# A nanobody on the helices of a KH domain

How do you hold on to a surface that is greasy in the middle and charged at its edges? The target is a KH domain-containing protein from a *Granulicella* bacterium, perhaps one domain of a longer chain. Its site is mostly helical. Ala10, Leu14, Leu17, Leu64, Ala67 and Met68 offer nonpolar surface, while Asp6, Asp9, Asp20, Lys49, Lys53 and Arg56 bring charge. A binder has to cover the first group without burying unpaired charge, and satisfy the second without losing its fit.

The binder is a nanobody, a single antibody domain that makes contact through three variable loops (CDR1, CDR2 and CDR3) and some of its framework. Residues in both proteins are numbered sequentially along the chains shown.

Target: MEHSKDIADAITTLIKLMVDHPEGVRVECVPITDGSSLRISVDAADIGKVIGKQGRTARSLRILVTAMGMASKQRISLDIQE

Starting nanobody: QVQLQESGGGVVGPGGSLRLACAFSGRGYKFRIIAWFRQTPGEERDFVAAILMSGDASSYGDFVEGRFTITRDNAKNTVNLQMNFLKPEDTADYYCAAPPKYGDSGIDGYWGQGTQVTVSS

At the outset, the binder's Phe37 lies against the target's Leu14 and Met18, Arg45 hydrogen-bonds to the backbone of Leu17, and Ser59 in CDR2 hydrogen-bonds to the backbone of Ser60. Pro99 and Pro100 in CDR3 both meet Thr13. Each trial below edits the best design so far, called the template. Every structure and every outcome here is computed: the effects on binding are plausible, but they are predictions and nothing more.

1. Would the S59D+P100I+G109D variant, with one edit in CDR2 and two in CDR3, bind the target less well than the template? No, it is predicted to bind about as well, so the template stays. The binder's Ser59 hydrogen-bonds to the backbone of the target's Ser60 and touches Leu64; Asp59 still bonds to Ser60 and still reaches Leu64. Pro100 rests on Thr13, but Ile100 only grazes it. Gly109 has almost no contact with Leu17, whereas Asp109 sits against it. That last contact is probably worth little, since a charged acid gains nothing much from a leucine.

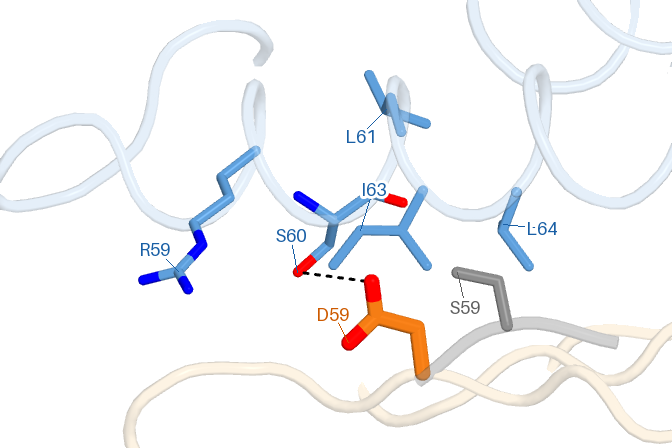
S59D in close-up, with the old side chain in gray, the new one in orange and the target's Arg59, Ser60, Leu61, Ile63 and Leu64 in blue. These views use one predicted model apiece and draw its polar contacts as dashes; the discussion ignores those that don't recur across predictions.

2. I'm worried that G109P, a single edit in CDR3, might wreck binding. Should I be? No, it is predicted to enhance it, and the variant becomes the new template. Gly109 has no side chain and merely brushes the target's Leu17. Pro109 lies against both Thr13 and Leu17, and the binder's Phe47 now reaches Leu14. There is a price: Ser59 loses its contact with Leu64, and Asp62 loses Arg56. The likely reason for the gain is that proline brings nonpolar surface to a nonpolar patch where glycine had none to offer.

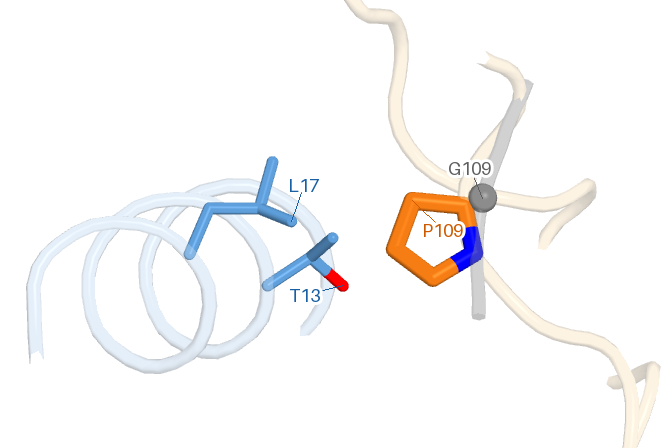
G109P beside the target's Thr13 and Leu17, with the old binder laid onto the new pose.

3. Consider Y102R, also in CDR3. Does it raise, lower or preserve binding to the target? The prediction is that it preserves it, so the template is unchanged. Tyr102 rests on the target's Lys5 and Asp6. Arg102 gives up Lys5 and has only light contact with Asp6 and Asp9. Arginine's positive charge suits those two aspartates, which may make up for the looser contact.

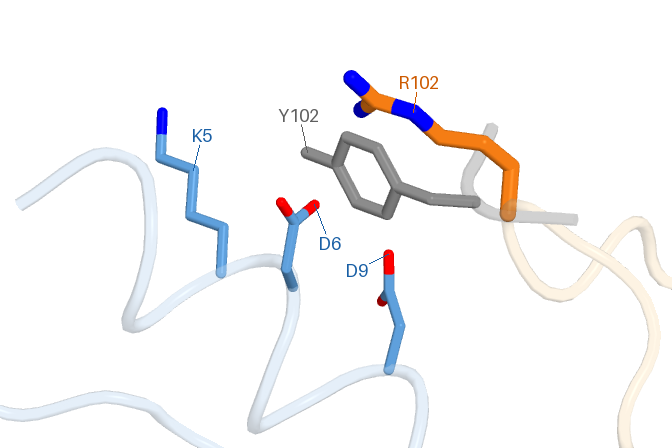
Y102R near the target's Lys5, Asp6 and Asp9.

4. What happens to binding in the S58H variant, where the edit falls in CDR2? It likely goes down, and the template is kept. Ser58 sits at the margin of the interface, just grazing the target's Ser60 and Leu64. His58 grazes the same two residues. Histidine is much larger than serine, but the listed contacts are the same before and after, so they do not explain the loss.

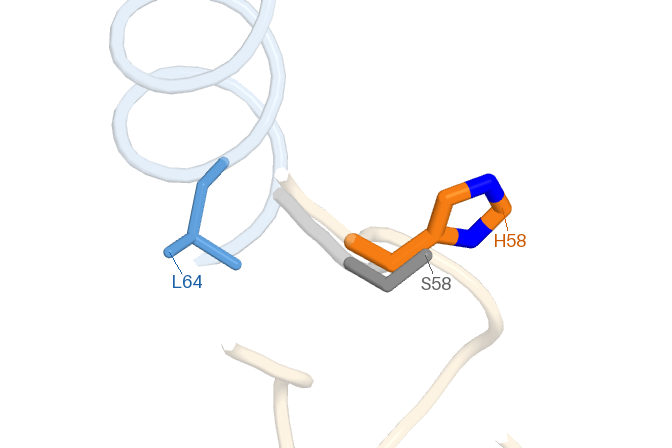
S58H near the target's Leu64.

5. Would the S59N variant bind the target less well than the template? Yes, far less well, according to the prediction, and the template stands. In this template the binder's Ser59 lies against the target's Ser60. With Asn59, the modelling cannot settle on a placement for the binder, so there are no new contacts to read. Asparagine is polar and about the size of aspartate, which was tolerated here in trial 1 alongside other edits. Neither size nor polarity alone accounts for the result, and the reason stays open.

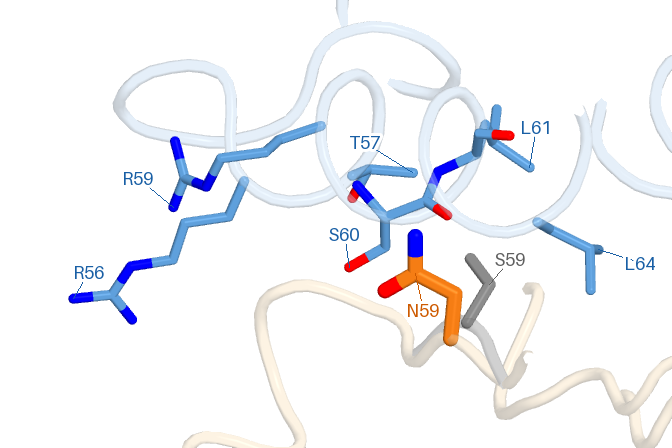
S59N, with the variant laid onto the earlier design's pose, near the target's Arg56, Thr57, Arg59, Ser60, Leu61 and Leu64.

6. I'm worried that I51S, again in CDR2, might wreck binding. Should I be? No, it seems to leave binding alone in the prediction, and the template does not change. Ile51 only skims the target's Leu64, and Ser51 has no lasting contact with the target at all. Trading a greasy side chain for a small polar one sounds costly, but this one was probably doing little at the interface to begin with.

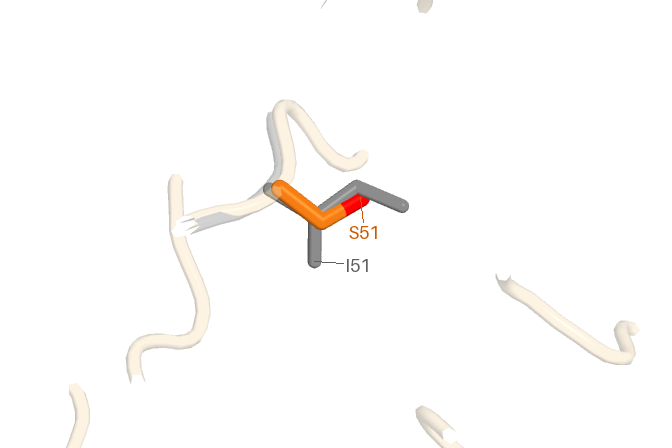
I51S, where no target residue is close enough to be drawn.

7. Consider R32N+Y102E+P109L, one edit in CDR1 and two in CDR3. Does it raise, lower or preserve binding to the target? It is predicted to lower it, and by a large margin, so the template is retained. Arg32 pairs its charge with the target's Asp6 and Asp9, hydrogen-bonds to the backbone of Asp6 and covers Ala10. Tyr102 touches Lys5 and Asp6, and Pro109 covers Thr13 and Leu17. The variant gets no trustworthy placement, so what replaces these contacts is unknown. Glu102 would bring a negative charge towards Asp6, a likely source of repulsion, but the three edits cannot be separated.

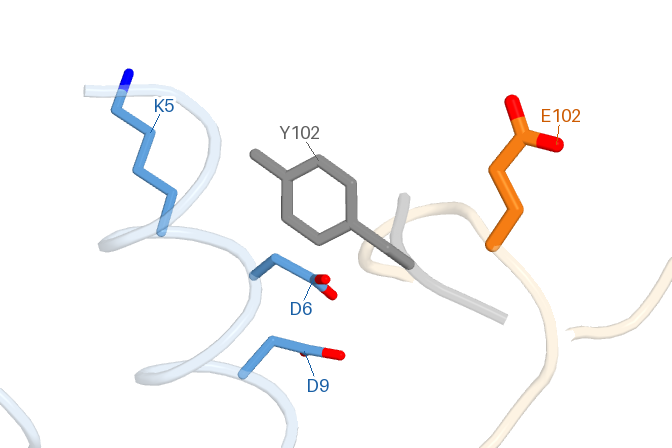
Y102E, with the variant laid onto the earlier design's pose, near the target's Lys5, Asp6 and Asp9.

8. What happens to binding in the P99I variant, with its one edit in CDR3? It likely goes up, and by a wide margin; this is now the template. Pro99 leans on the target's Thr13 alone. Ile99 covers Ala10, Thr13 and Leu14. Around it, the binder's Arg32 reaches Met68, Ser59 regains Leu64 and Ile107 meets Asp9, while Phe47 lets go of Leu14. The probable reason is that isoleucine presents more nonpolar surface to the greasy stretch between Ala10 and Leu14.

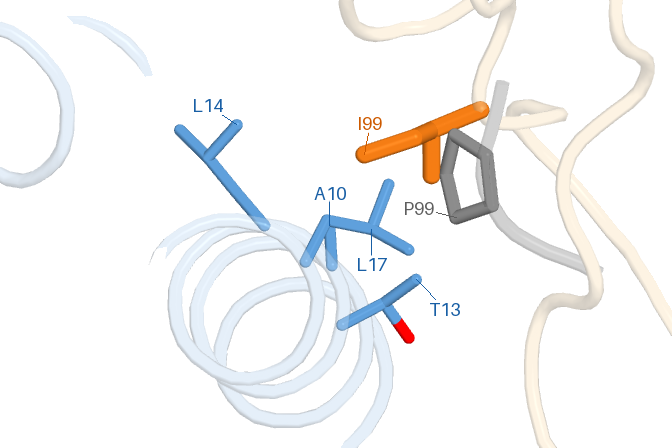
P99I against the target's Ala10, Thr13, Leu14 and Leu17.

9. Would the L52Y+A57F+I99F variant, with two edits in CDR2 and one in CDR3, bind the target less well than the template? Yes, much less well is the prediction, and the template holds. Leu52 covers the target's Leu64, Ala67 and Met68, but Tyr52 keeps only Met68. Ala57 touches Leu64, while Phe57 turns up on Ala67. Phe99 gives up Ala10, keeps Thr13 and Leu14, and adds Leu17. The binder's Ser59 also loses its hydrogen bond to Ser60. Three larger aromatic side chains may simply crowd the fit, though no single one can be blamed.

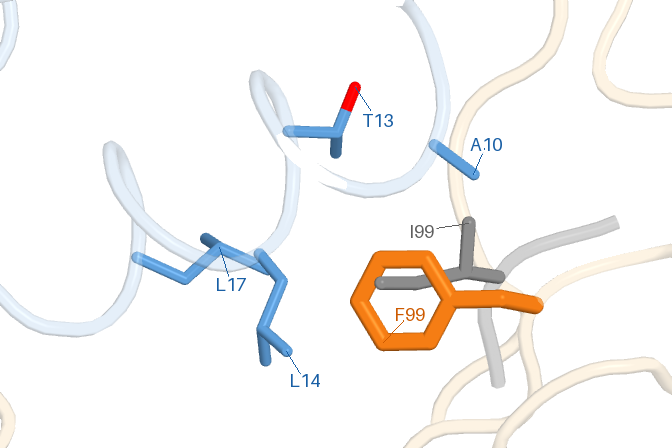
I99F against the target's Ala10, Thr13, Leu14 and Leu17.

10. I'm worried that L52I+A97W+I107N, one edit in CDR2 and two in CDR3, might wreck binding. Should I be? Yes, binding is predicted to worsen severely, and the template remains. Leu52 covers the target's Leu64, Ala67 and Met68. Ala97 barely meets Leu17. Ile107 rests on Asp9, and its backbone hydrogen-bonds to Thr13. The variant has no reliable placement, so the new contacts are unknown. Tryptophan is far bulkier than the alanine it replaces and may not fit, but the other two edits could matter as well.

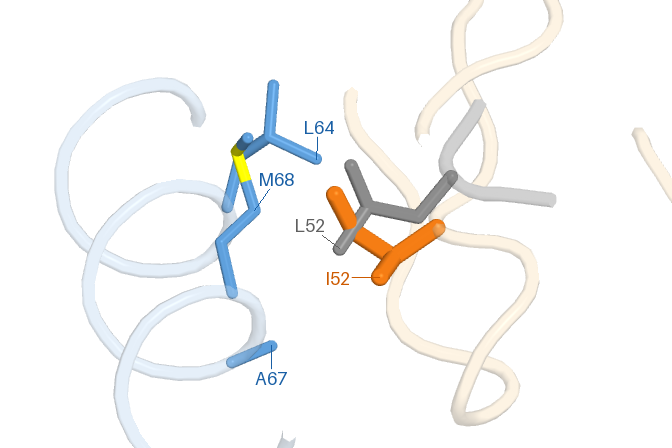
L52I near the target's Leu64, Ala67 and Met68.

11. Consider R32F+I99W+I107L, one edit in CDR1 and two in CDR3. Does it raise, lower or preserve binding to the target? The prediction is that it lowers it a great deal, so the template stays put. Arg32 pairs with the target's Glu2 and covers Ala10 and Met68; Phe32 loses that pairing and sits on Asp6, Ile7 and Met68. Trp99 keeps all of Ile99's contacts and adds Leu17, and Leu107 keeps those of Ile107. Yet the binder's Ile33 loses Ala10, Phe37 loses Met18 and Ser59 loses Leu64. The two bulky aromatics may be pushing their neighbours out of place.

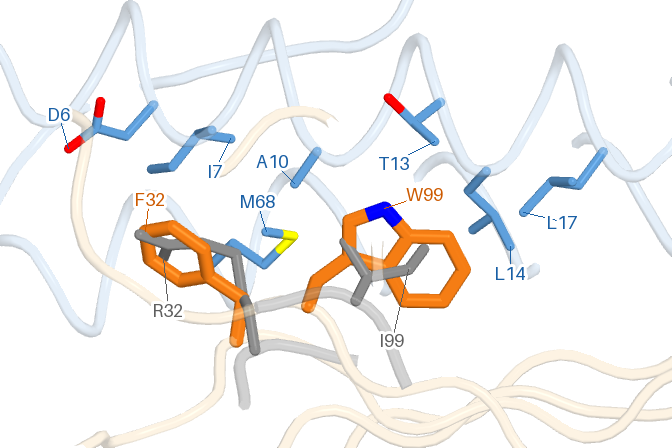
R32F and I99W near the target's Asp6, Ile7, Ala10, Thr13, Leu14, Leu17 and Met68.

12. What happens to binding in the L52G+S58G+S59E variant, whose edits all fall in CDR2? It likely goes down, and steeply; the template carries on. Leu52 covers the target's Leu64, Ala67 and Met68, while Gly52 just brushes Leu64 and Met68. Gly58 loses the slight contacts of Ser58. Glu59 touches Ser60, Leu61 and Leu64, but it no longer makes Ser59's hydrogen bond to Ser60. A charge set against leucines without that bond is a plausible part of the cost, though the edits came together.

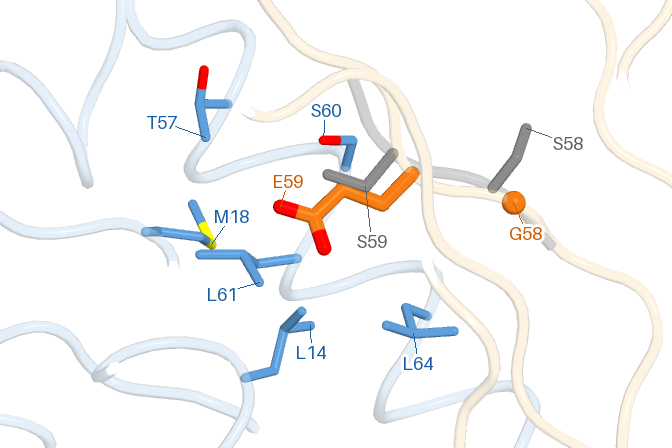
S59E and S58G near the target's Leu14, Met18, Thr57, Ser60, Leu61 and Leu64.

13. Would the R32Y+S58L+S59F variant, with one edit in CDR1 and two in CDR2, bind the target less well than the template? Yes, far less well, by the prediction, and the template is kept. Tyr32 touches the target's Asp6, Ile7, Ala10 and Met68 but lacks Arg32's charge pairing with Glu2. Leu58 finds no lasting contact. Phe59 spreads over Leu14, Met18, Ser60 and Leu61, losing both Leu64 and the hydrogen bond to Ser60. Phenylalanine's side chain cannot make such a bond, which probably hurts, although the trial does not isolate it.

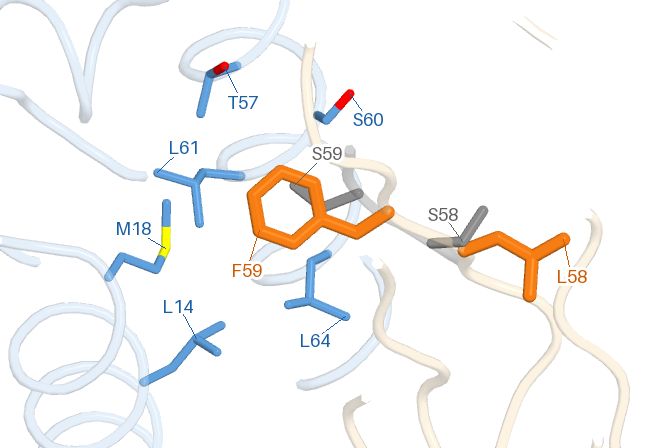
S59F and S58L near the target's Leu14, Met18, Thr57, Ser60, Leu61 and Leu64.

14. I'm worried that L52S, a lone edit in CDR2, might wreck binding. Should I be? No, it is predicted to leave binding about where it was, and the template does not move. Leu52 covers the target's Leu64, Ala67 and Met68, and Ser52 gives up only Ala67. Elsewhere the binder's Ile33 gains Leu14, Arg32 loses Met68, and Ser59 trades Leu64 for Leu61. Serine has less nonpolar surface than leucine, but these small exchanges may balance out.

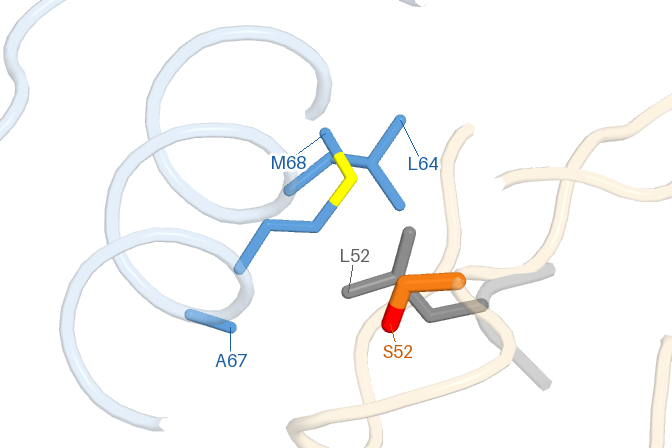
L52S near the target's Leu64, Ala67 and Met68.

15. Consider R32I+L52S+S54R, one edit in CDR1 and two in CDR2. Does it raise, lower or preserve binding to the target? It is predicted to raise it, and this variant becomes the template. Arg32 pairs with the target's Glu2 and covers Ala10 and Met68; Ile32 sits on Glu2, Asp6 and Ala10. Ser52 keeps Met68 only. Ser54 had no steady contact, whereas Arg54 meets Met1, Glu2 and Ala71 and hydrogen-bonds to the backbone of Ala71. The binder's Glu44 now pairs with Lys49. Arg54's positive charge suits Glu2, a likely help, but R32I and S54R were not tried apart.

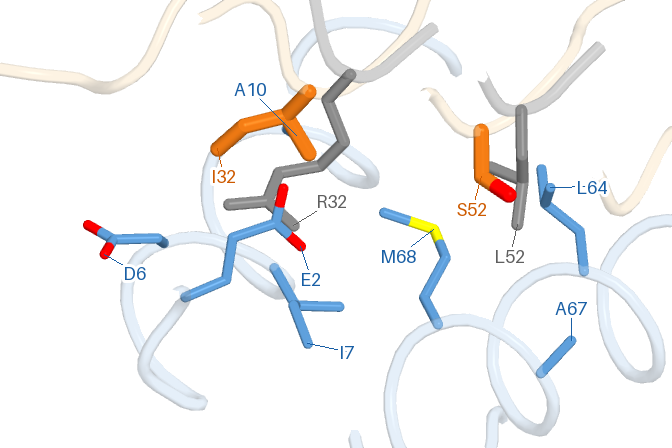
R32I and L52S near the target's Glu2, Asp6, Ile7, Ala10, Leu64, Ala67 and Met68.

16. What happens to binding in the G55S+Y102R+D104N variant, with one edit in CDR2 and two in CDR3? It likely goes up, and the variant takes over as the template. Gly55 grazes the target's Ala71, while Ser55 grazes Ala67, Met68 and Ala71. Tyr102 has no steady contact in this template, but Arg102 skims Asp6 and Asp9. Position 104 touches nothing before or after. A positive charge near two aspartates is a reasonable partial explanation, yet the changes in contact are slight, and they do not show which edit matters.

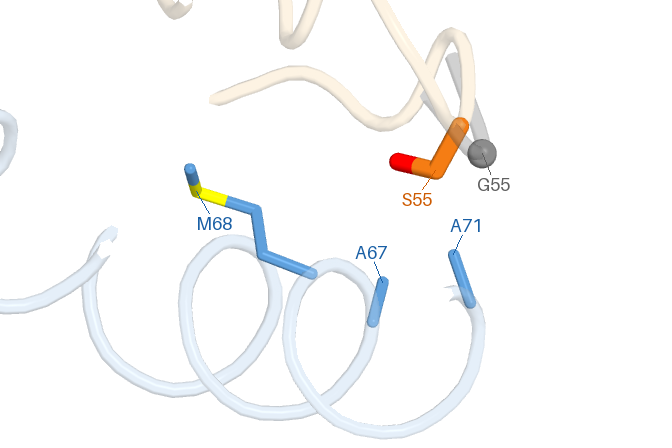
G55S near the target's Ala67, Met68 and Ala71.

17. Would the S59T+I99Y+R102Q variant, with one edit in CDR2 and two in CDR3, bind the target less well than the template? Yes, very much less well, the prediction says, and the template stands. Thr59 still hydrogen-bonds to Ser60, now to its backbone, but loses the target's Leu61. Ile99 covers Ala10, Thr13, Leu14 and Leu17; Tyr99 drops Ala10 and Leu14 and picks up Lys16. Gln102 loses Arg102's light touch on the aspartates. Tyrosine is larger and more polar than isoleucine, so it probably suits this greasy patch less well, but the edits are not separated.

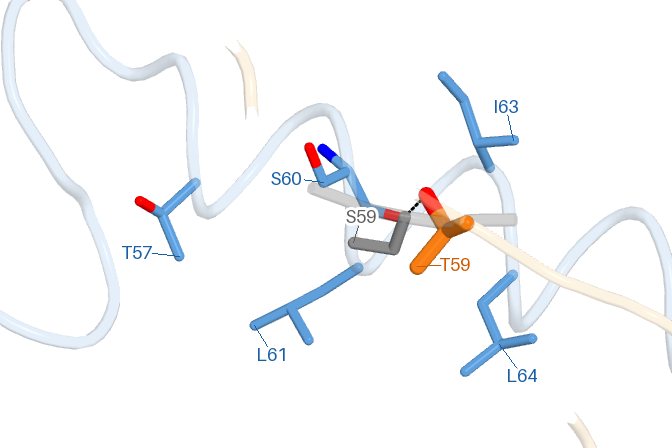
S59T near the target's Thr57, Ser60, Leu61, Ile63 and Leu64.

18. I'm worried that I32L+S55T+S59E, one edit in CDR1 and two in CDR2, might wreck binding. Should I be? Yes, binding is predicted to worsen sharply, so the template remains in place. Leu32 keeps the target's Ala10 and adds Asp6. Thr55 loses its slight contact with Met68. Glu59 keeps its bond to the backbone of Leu61 but loses the one to Ser60, along with Leu64. Nearby, the binder's Ser52 leaves Met68, and Arg54 lets go of Ala71 altogether. The lost hydrogen bonds are a plausible cost, though one shared among three edits.

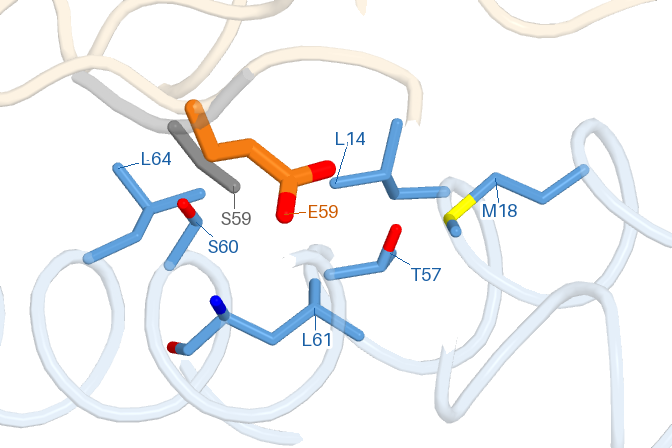
S59E near the target's Leu14, Met18, Thr57, Ser60, Leu61 and Leu64.

19. Consider I32R+S52D+S59K, one edit in CDR1 and two in CDR2. Does it raise, lower or preserve binding to the target? The prediction is that it lowers it, and the template is unchanged. Arg32 pairs with the target's Glu2 and covers Ala10 and Met68, and Asp52 still touches Met68. Lys59, however, sits on Ile63 and Leu64 and has none of Ser59's hydrogen bonds. The whole binder shifts: its Glu43 now pairs with Lys53 and its Asp46 with Arg56, while Phe37 loses Leu17. Putting lysine's charge against nonpolar residues is a likely penalty, and the new charge pairs do not seem to make up for it.

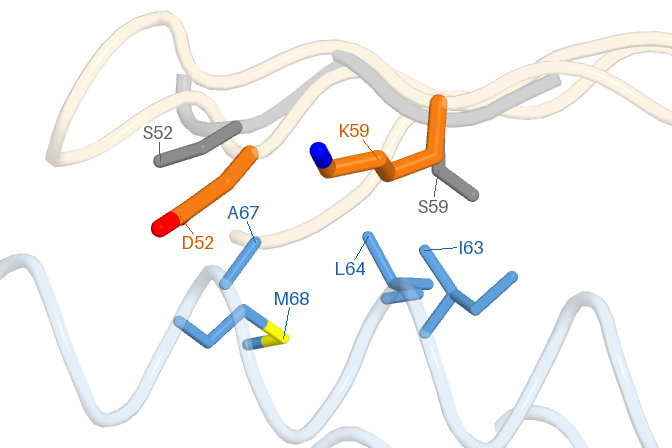
S59K and S52D near the target's Ile63, Leu64, Ala67 and Met68, with the old binder laid onto the new pose.

The best design overall is therefore the template set in trial 16. It carries G109P, P99I, R32I, L52S, S54R, G55S, Y102R and D104N, and it is predicted to bind far better than the starting nanobody.

Final nanobody: QVQLQESGGGVVGPGGSLRLACAFSGRGYKFIIIAWFRQTPGEERDFVAAISMRSDASSYGDFVEGRFTITRDNAKNTVNLQMNFLKPEDTADYYCAAIPKRGNSGIDPYWGQGTQVTVSS

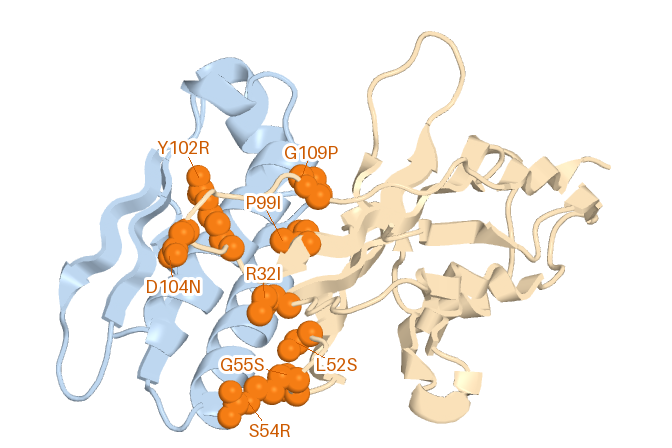
The whole final complex, with the target in pale blue, the binder in pale orange and the side chains that differ from the start as orange spheres.

So what does this target want from a binder? Begin with the greasy centre. At position 99 the predictions favor isoleucine, a mid-sized nonpolar side chain that covers Ala10, Thr13, Leu14 and Leu17. Proline was predicted to do far worse there, and every trial that put an aromatic at 99 lost heavily, though always with other edits present. At position 109 they favor proline, which covers Thr13 and Leu17 and improved on glycine by itself. The framework's Phe37 and Phe47 complete this nonpolar cover.

Position 59 wants something small that can hydrogen-bond. Ser59 bonds to Ser60 and to the backbone of Leu61 while touching Leu64. Asparagine alone was predicted to be ruinous, and threonine, glutamate, phenylalanine and lysine all appeared in losing combinations. Aspartate held level once, in an earlier template. Next door, Ser58 is best left alone.

Other positions allow more, or are less certain. Serine at 52 matches leucine when tested alone, and serine at 51 does no harm. Isoleucine at 32 and arginine at 54 arrived together in a gain, so their shares are unknown, but Arg54's bond to the backbone of Ala71 is worth keeping.

At the charged rim, the predictions favor matching opposites. Lys101 pairs with Asp6, Glu65 with Arg56, and Glu44 with Lys49, although Glu44 also sits uncomfortably close to Asp20. Arginine at 102 suits Asp6 and Asp9, but its effect alone was neutral. What to avoid, then, is bulky aromatics forced in at 99, charge laid against the leucines around 59, and negative charge brought towards Asp6 and Asp9.